# Fitting a minibinder to a putative phage tail assembly chaperone

A methionine sat in a loop at the edge of a helix, offering its flexible, nonpolar side chain to a partner. Around it lay tyrosines, leucines, a second methionine and a few charged residues. This site belonged to a putative phage tail assembly chaperone from Victivallis, possibly a single domain of that protein, and the starting design against it was a 77-residue minibinder. All structures and outcomes here came from computational prediction, and none was measured.

Target sequence: MDNHKEITLIAGDKELKFNVGISEYNRYLDEMTMTDKVVPAENFLRRTLADKAQKPLLDELCNAGLTLELAGSVIQEFRPQVTITVKK

Starting binder sequence: SPPPATPEEVERARAFVGLSPNLAEMVEEIRRRARAGEDPERLIRDDLIFMAFLRAHFPGLPDEQIVAALVAYLREQ

In the starting model, the binder's second helix lay along target residues L29 to M34, including the loop methionine, M32. Its fourth helix met target Y25, Y28, L29, M32 and the stretch from L68 to Q76. Each candidate was made by changing the best binder so far, called the incumbent, and was then compared with it.

## E11R+L48Q

Binder E11, in the first helix, had no consistent contact with the target, while L48, in the fourth, rested against target L68 and E69. With E11R+L48Q, predicted affinity was essentially unchanged, and the incumbent stayed.

The new arginine only grazed target V86. Glutamine at 48 kept the contact with target L68 but not with E69. Its methylene groups may have supplied enough nonpolar surface to stand in for leucine.

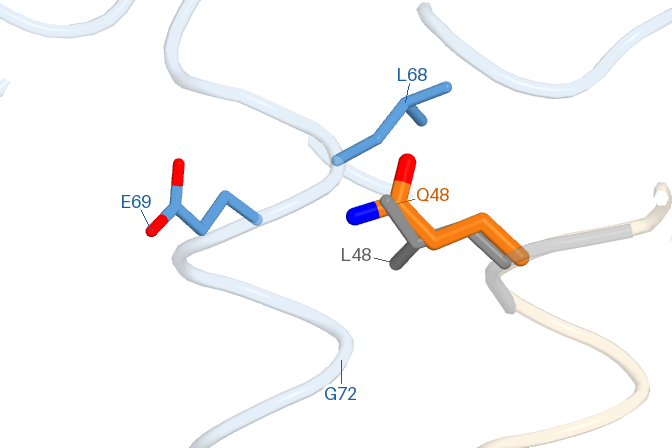
L48Q beside target L68, E69 and G72, with the old side chain in gray, the new one in orange and target residues in blue. Here and below, any dashes link polar atoms that lie close in one sampled model; the text follows the consensus of the predictions, so the two can differ.

## R14L+M26A

Binder R14, in the first helix, made no lasting target contact. M26 reached from the second helix across the target loop of M32, T33 and M34. The candidate carrying R14L+M26A underperformed in silico and was dropped.

L14 also stayed clear of the target, and A26 reached only M34. Binder L23 gained a contact with target M32, but binder S20 lost its hydrogen bond to target D30, and binder I49 lost touch with target Y28. Alanine was probably too short to cover the loop, although neither change was tested alone.

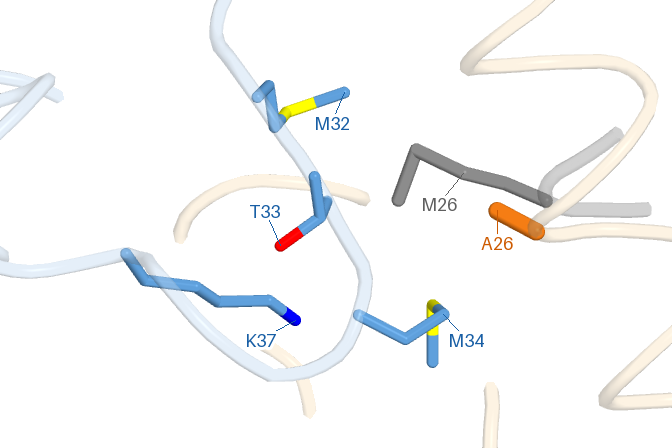
M26A with target M32, T33, M34 and K37.

## L23K+P59G

In the second helix, binder L23 leaned on target L29, while the loop residue P59 just brushed target R79. Predicted affinity increased with L23K+P59G, and this candidate became the incumbent.

K23 kept the packing against target L29 and added hydrogen bonds to the backbone of L29 and M32. Lysine suits such a spot because its hydrocarbon stem can lie on a nonpolar surface while its amino group reaches carbonyl oxygens. Binder F16 also gained contact with target L29, whereas binder N22 gave up packing on target D30 and its hydrogen bond to M32. G59 made no steady contact. The lysine offered the likelier explanation, but the glycine could have contributed.

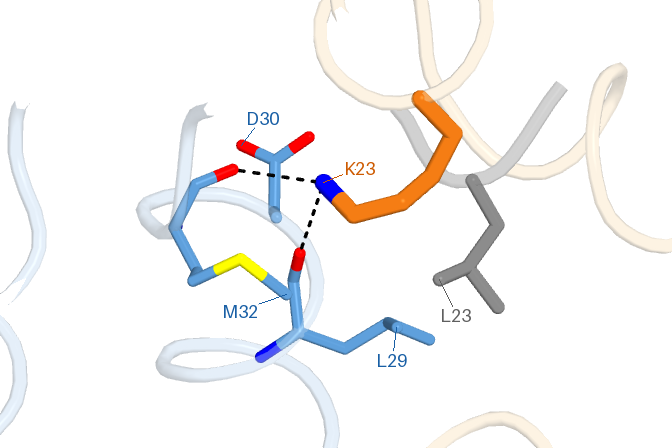
L23K with target L29, D30 and M32.

## I49D+F53W

Both positions lay in the binder's fourth helix. I49 touched target Y28, M32, L68 and A71, and F53 nestled among target Y25, Y28, L29, M32 and I75. I49D+F53W underperformed by a wide margin in silico and was rejected.

The model could no longer place the binder reliably, so the new contacts were unknown. Aspartate may have been costly to bury among nonpolar groups, tryptophan may have been too bulky, or both.

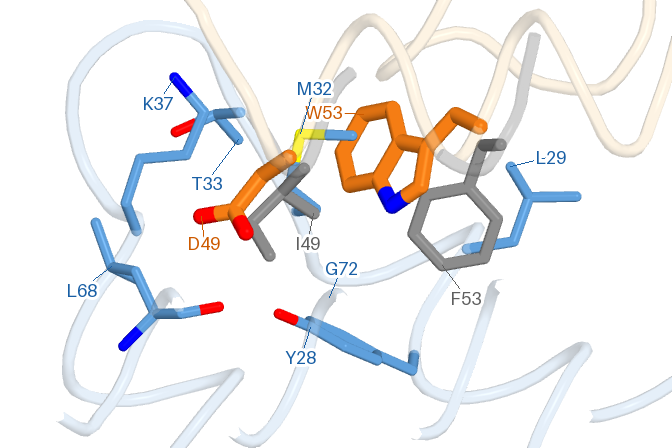
F53W and I49D overlaid on the incumbent's pose, with target Y28, L29, M32, T33, K37, L68 and G72.

## D47N

Binder D47, in the loop before the fourth helix, formed a salt bridge with target K37. D47N lowered predicted affinity, so the aspartate was retained.

Asparagine made only glancing contact with target M32, M34 and K37, and new packing between binder K23 and target M32 did not compensate. Because asparagine is close to aspartate in size but neutral, this single change suggested that the charge pair mattered.

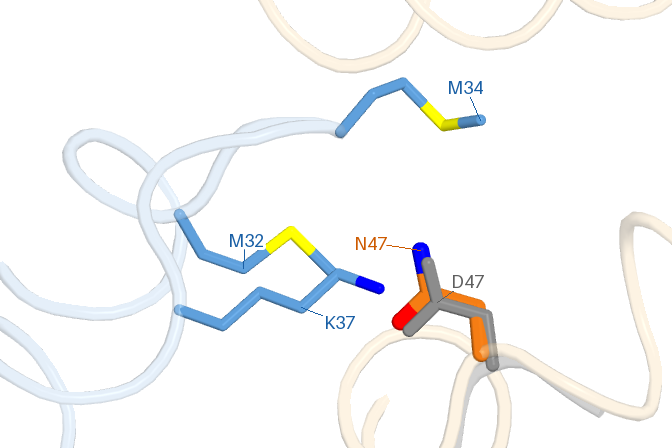
D47N with target M32, M34 and K37.

## L48E+F53A

Binder L48 lay against target L68 and E69, and F53 occupied the hydrophobic patch between target Y25, Y28, L29, M32 and I75. Under L48E+F53A, predicted affinity fell steeply, and the incumbent stood.

No dependable binding geometry emerged. Removing the phenyl ring would be expected to leave a cavity, and glutamate at 48 might have been repelled by target E69. The two effects could not be separated.

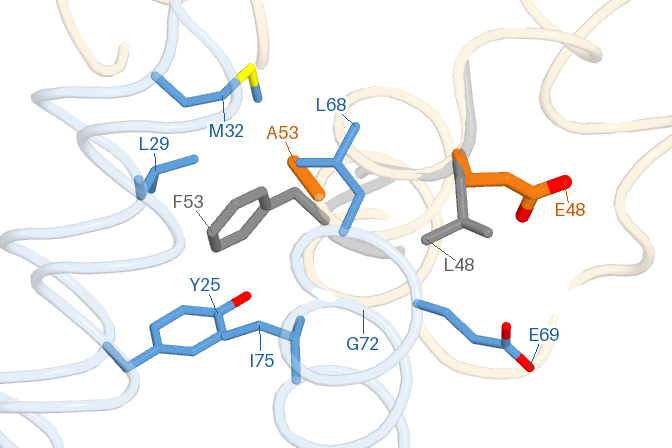
F53A and L48E overlaid on the incumbent's pose, with target Y25, L29, M32, L68, E69, G72 and I75.

## N22G+K23W

In the second helix, binder N22 hydrogen-bonded to the backbone of target D30. Its neighbor K23 bonded to the backbone of target L29 and M32 and lay against L29. N22G+K23W badly underperformed the incumbent in silico and went no further.

G22 scarcely reached target M32, and W23 packed against L29 and M32 without the backbone bonds. Binder F16 lost target L29, and binder M26 lost target M32 and T33. Added bulk apparently could not replace the polar anchors, and glycine may also have loosened the helix.

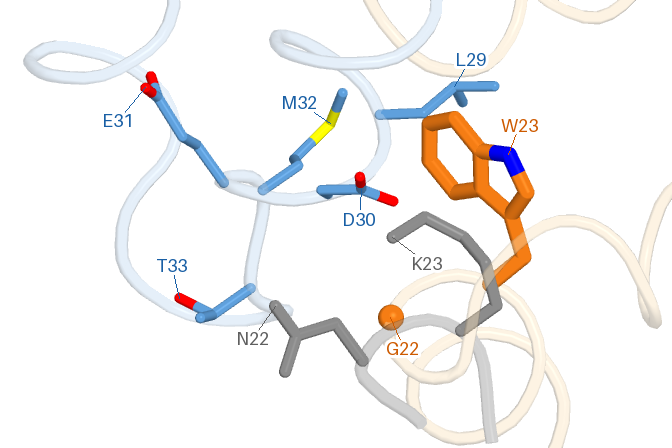
K23W and N22G with target L29, D30, E31, M32 and T33.

## F50H+F53L

Binder F50 touched target M32, a turn of helix away from F53 and its patch around target Y25, Y28, L29 and I75. A large decrease in predicted affinity followed F50H+F53L, and both phenylalanines were kept.

The complex was too uncertain for contacts to be read. Histidine is more polar than phenylalanine, and leucine lacks its broad face, so either could have weakened the packing around target M32. Larger and smaller replacements for F53 had now fared poorly, though always alongside another change.

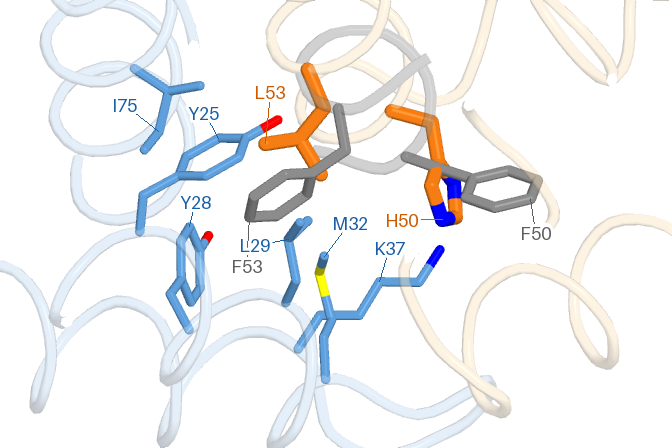
F53L and F50H with target Y25, Y28, L29, M32, K37 and I75.

## L19A+A52P

Binder L19, in the first helix, contacted target L29 in the incumbent, and A52, in the fourth, sat against target G72 and I75. The L19A+A52P candidate was set aside after underperforming severely in silico.

It yielded no trustworthy pose. Proline cannot donate a backbone hydrogen bond and may have distorted the fourth helix, while alanine at 19 would have offered target L29 less cover.

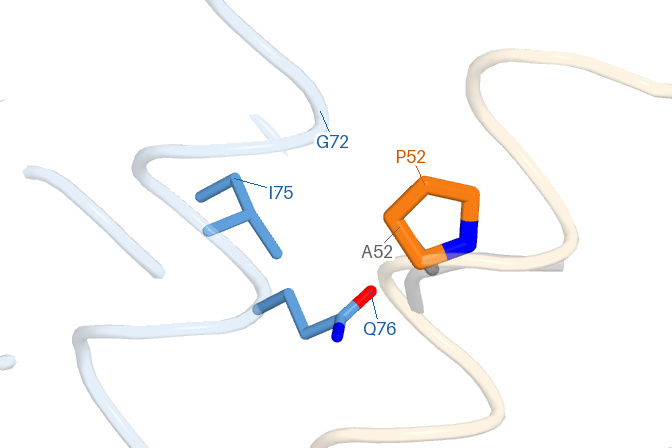
A52P with target G72, I75 and Q76.

## E29R+I49L

Binder E29, in the second helix, lay alongside target M34, and I49 contacted target Y28, M32, L68 and A71. Predicted affinity decreased sharply with E29R+I49L, leaving the incumbent in place.

The binder's placement was unresolved, so contacts could not explain the result. One change reversed a charge, and the other moved a side-chain branch point. Even an exchange as mild as isoleucine to leucine can alter a close fit, but the arginine might equally have been responsible.

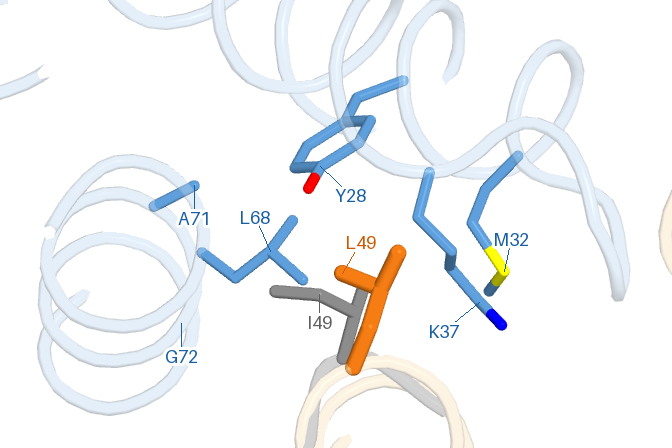
I49L overlaid on the incumbent's pose, with target Y28, M32, K37, L68, A71 and G72.

## K23F+M51V

Binder K23 combined packing on target L29 with hydrogen bonds to the L29 and M32 backbone. M51, in the fourth helix, had no regular target partner. K23F+M51V underperformed in silico and was not kept.

F23 lay against target L29 and M32 but could not make those bonds, and V51 remained off the interface. Binder S20 gained packing on target L29 and binder N22 bonded to its backbone, while binder F16 lost contact with it. Taken with the leucine and tryptophan variants, this suggested that position 23 benefited from lysine's polar tip.

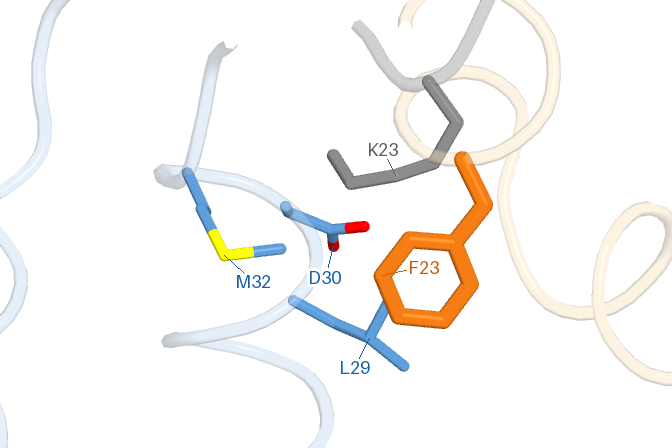
K23F with target L29, D30 and M32.

## V27A+I49T

Binder V27, in the second helix, did not consistently touch the target. I49 still met target Y28, M32, L68 and A71. V27A+I49T outperformed the incumbent in silico and replaced it.

A27 likewise stayed out of contact. T49 kept target M32, let go of Y28, L68 and A71, and packed against K37. Threonine is branched at its beta carbon like isoleucine, and unlike the aspartate and leucine tried earlier. Its smaller, partly polar side chain may have suited the border between a methionine and a lysine. Contacts alone did not account for the gain, however, and V27A may have acted within the binder.

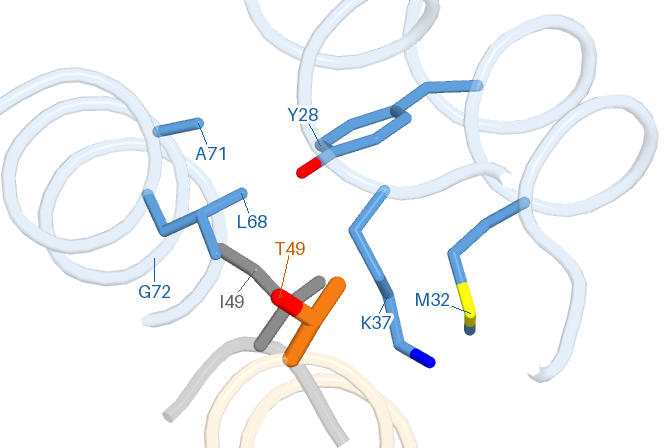
I49T with target Y28, M32, K37, L68, A71 and G72.

## F16Y+L19V

Binder F16 and L19 both pressed on target L29 from the first helix. F16Y+L19V brought a large drop in predicted affinity, and neither change was carried forward.

Y16 and V19 both still touched target L29, although binder S20 lost its packing against target D30. That modest difference did not readily explain so large an effect. The added hydroxyl or the shorter valine may have disturbed the seating of the helix.

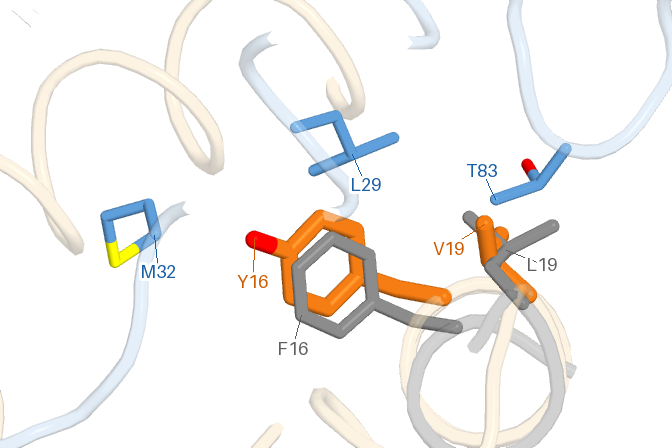
F16Y and L19V with target L29, M32 and T83.

## R33N

Binder R33, in the second helix, made only fleeting contact with target M34. The single change R33N underperformed greatly in silico, and the arginine stayed.

The model found no convincing arrangement of the two chains, which the loss of so light a contact could hardly explain. Asparagine favors helices less than arginine does, so it may have unsettled the binder's own structure.

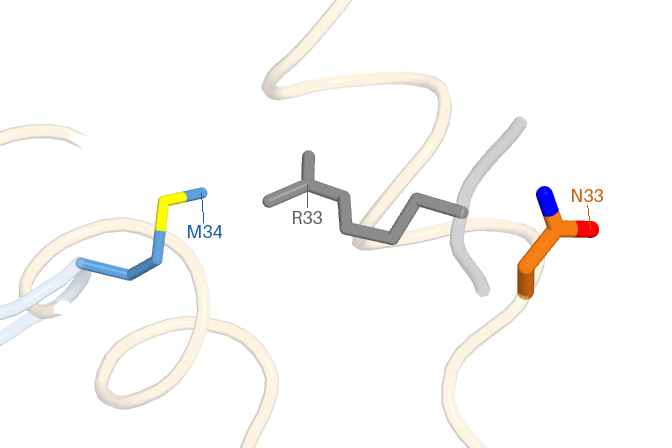
R33N overlaid on the incumbent's pose, with target M34.

## A52V

In the incumbent, binder A52 only skimmed target G72, I75 and Q76. With A52V, predicted affinity rose, and the candidate took over as incumbent.

Valine packed against target G72 and I75. Glycine has no side chain and leaves a shallow hollow on a helix, which valine's methyl groups probably filled. Unlike proline, valine also retained the backbone hydrogen-bond donor. As the only change, it could be credited with the gain.

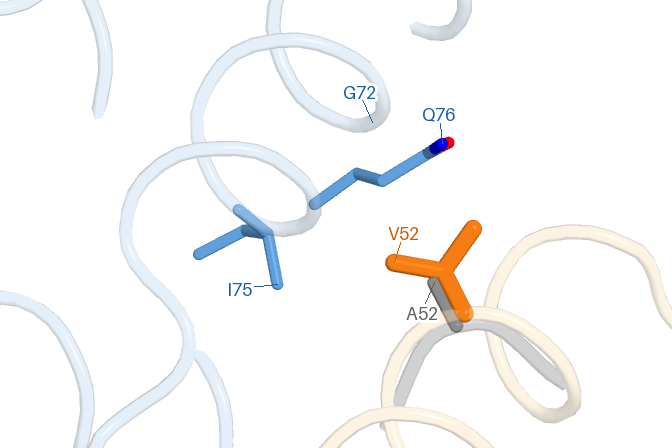
A52V with target G72, I75 and Q76.

## E29L+D47E

Binder E29 rested against target M34, and D47 held its salt bridge to target K37. Predicted affinity decreased steeply for E29L+D47E, so the incumbent remained.

The prediction gave no reliable pose. Glutamate preserved the charge at 47, but its extra methylene may have misplaced the carboxylate. Alternatively, binder E29 may have had a role beyond packing, since both candidates that replaced it fared very poorly.

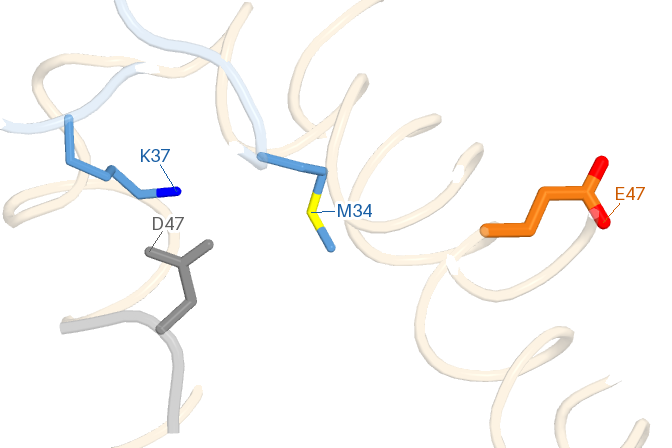
D47E overlaid on the incumbent's pose, with target M34 and K37.

## What the target wants from a binder

The best design carried L23K+V27A+I49T+A52V+P59G. It far outperformed the starting design in silico, and its interface was predicted with confidence.

Final binder sequence: SPPPATPEEVERARAFVGLSPNKAEMAEEIRRRARAGEDPERLIRDDLTFMVFLRAHFGGLPDEQIVAALVAYLREQ

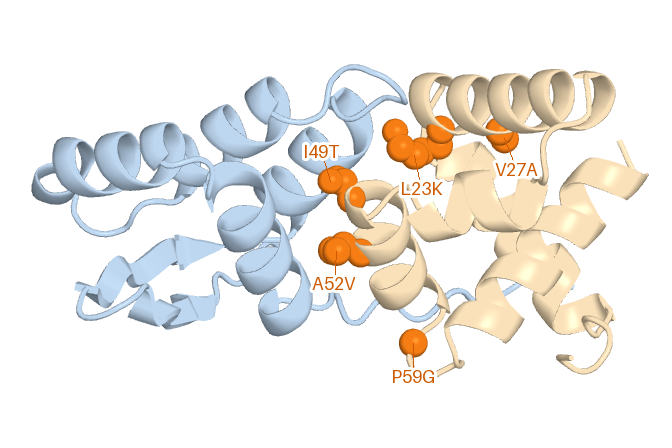
The final complex, with the target in pale blue, the binder in pale orange and side chains that differ from the start as orange spheres.

The predictions favored a hydrophobic center, with binder F53 among target Y25, Y28, L29, M32 and I75, and binder F16 and L19 covering target L29. Small nonpolar residues completed it: valine at binder 52 against target G72 and I75, and alanine at 56 against target Y25. Along the target loop, they favored a long, flexible M26 across M32 to M34, with binder E29 and I30 beside M34.

At the margin, the favored groups were polar. Binder K23 bonded to the backbone of target L29 and M32, binder N22 bonded to that of target D30, and binder D47 paired with target K37. The compact binder T49 sat between target M32 and K37.

The predictions argued most directly against neutralizing binder D47 or putting asparagine in place of R33. Paired changes also cautioned against aromatics at binder 23, shorter side chains at 19 or 26, proline at 52, and replacing E29 or F53, although none of those effects was isolated.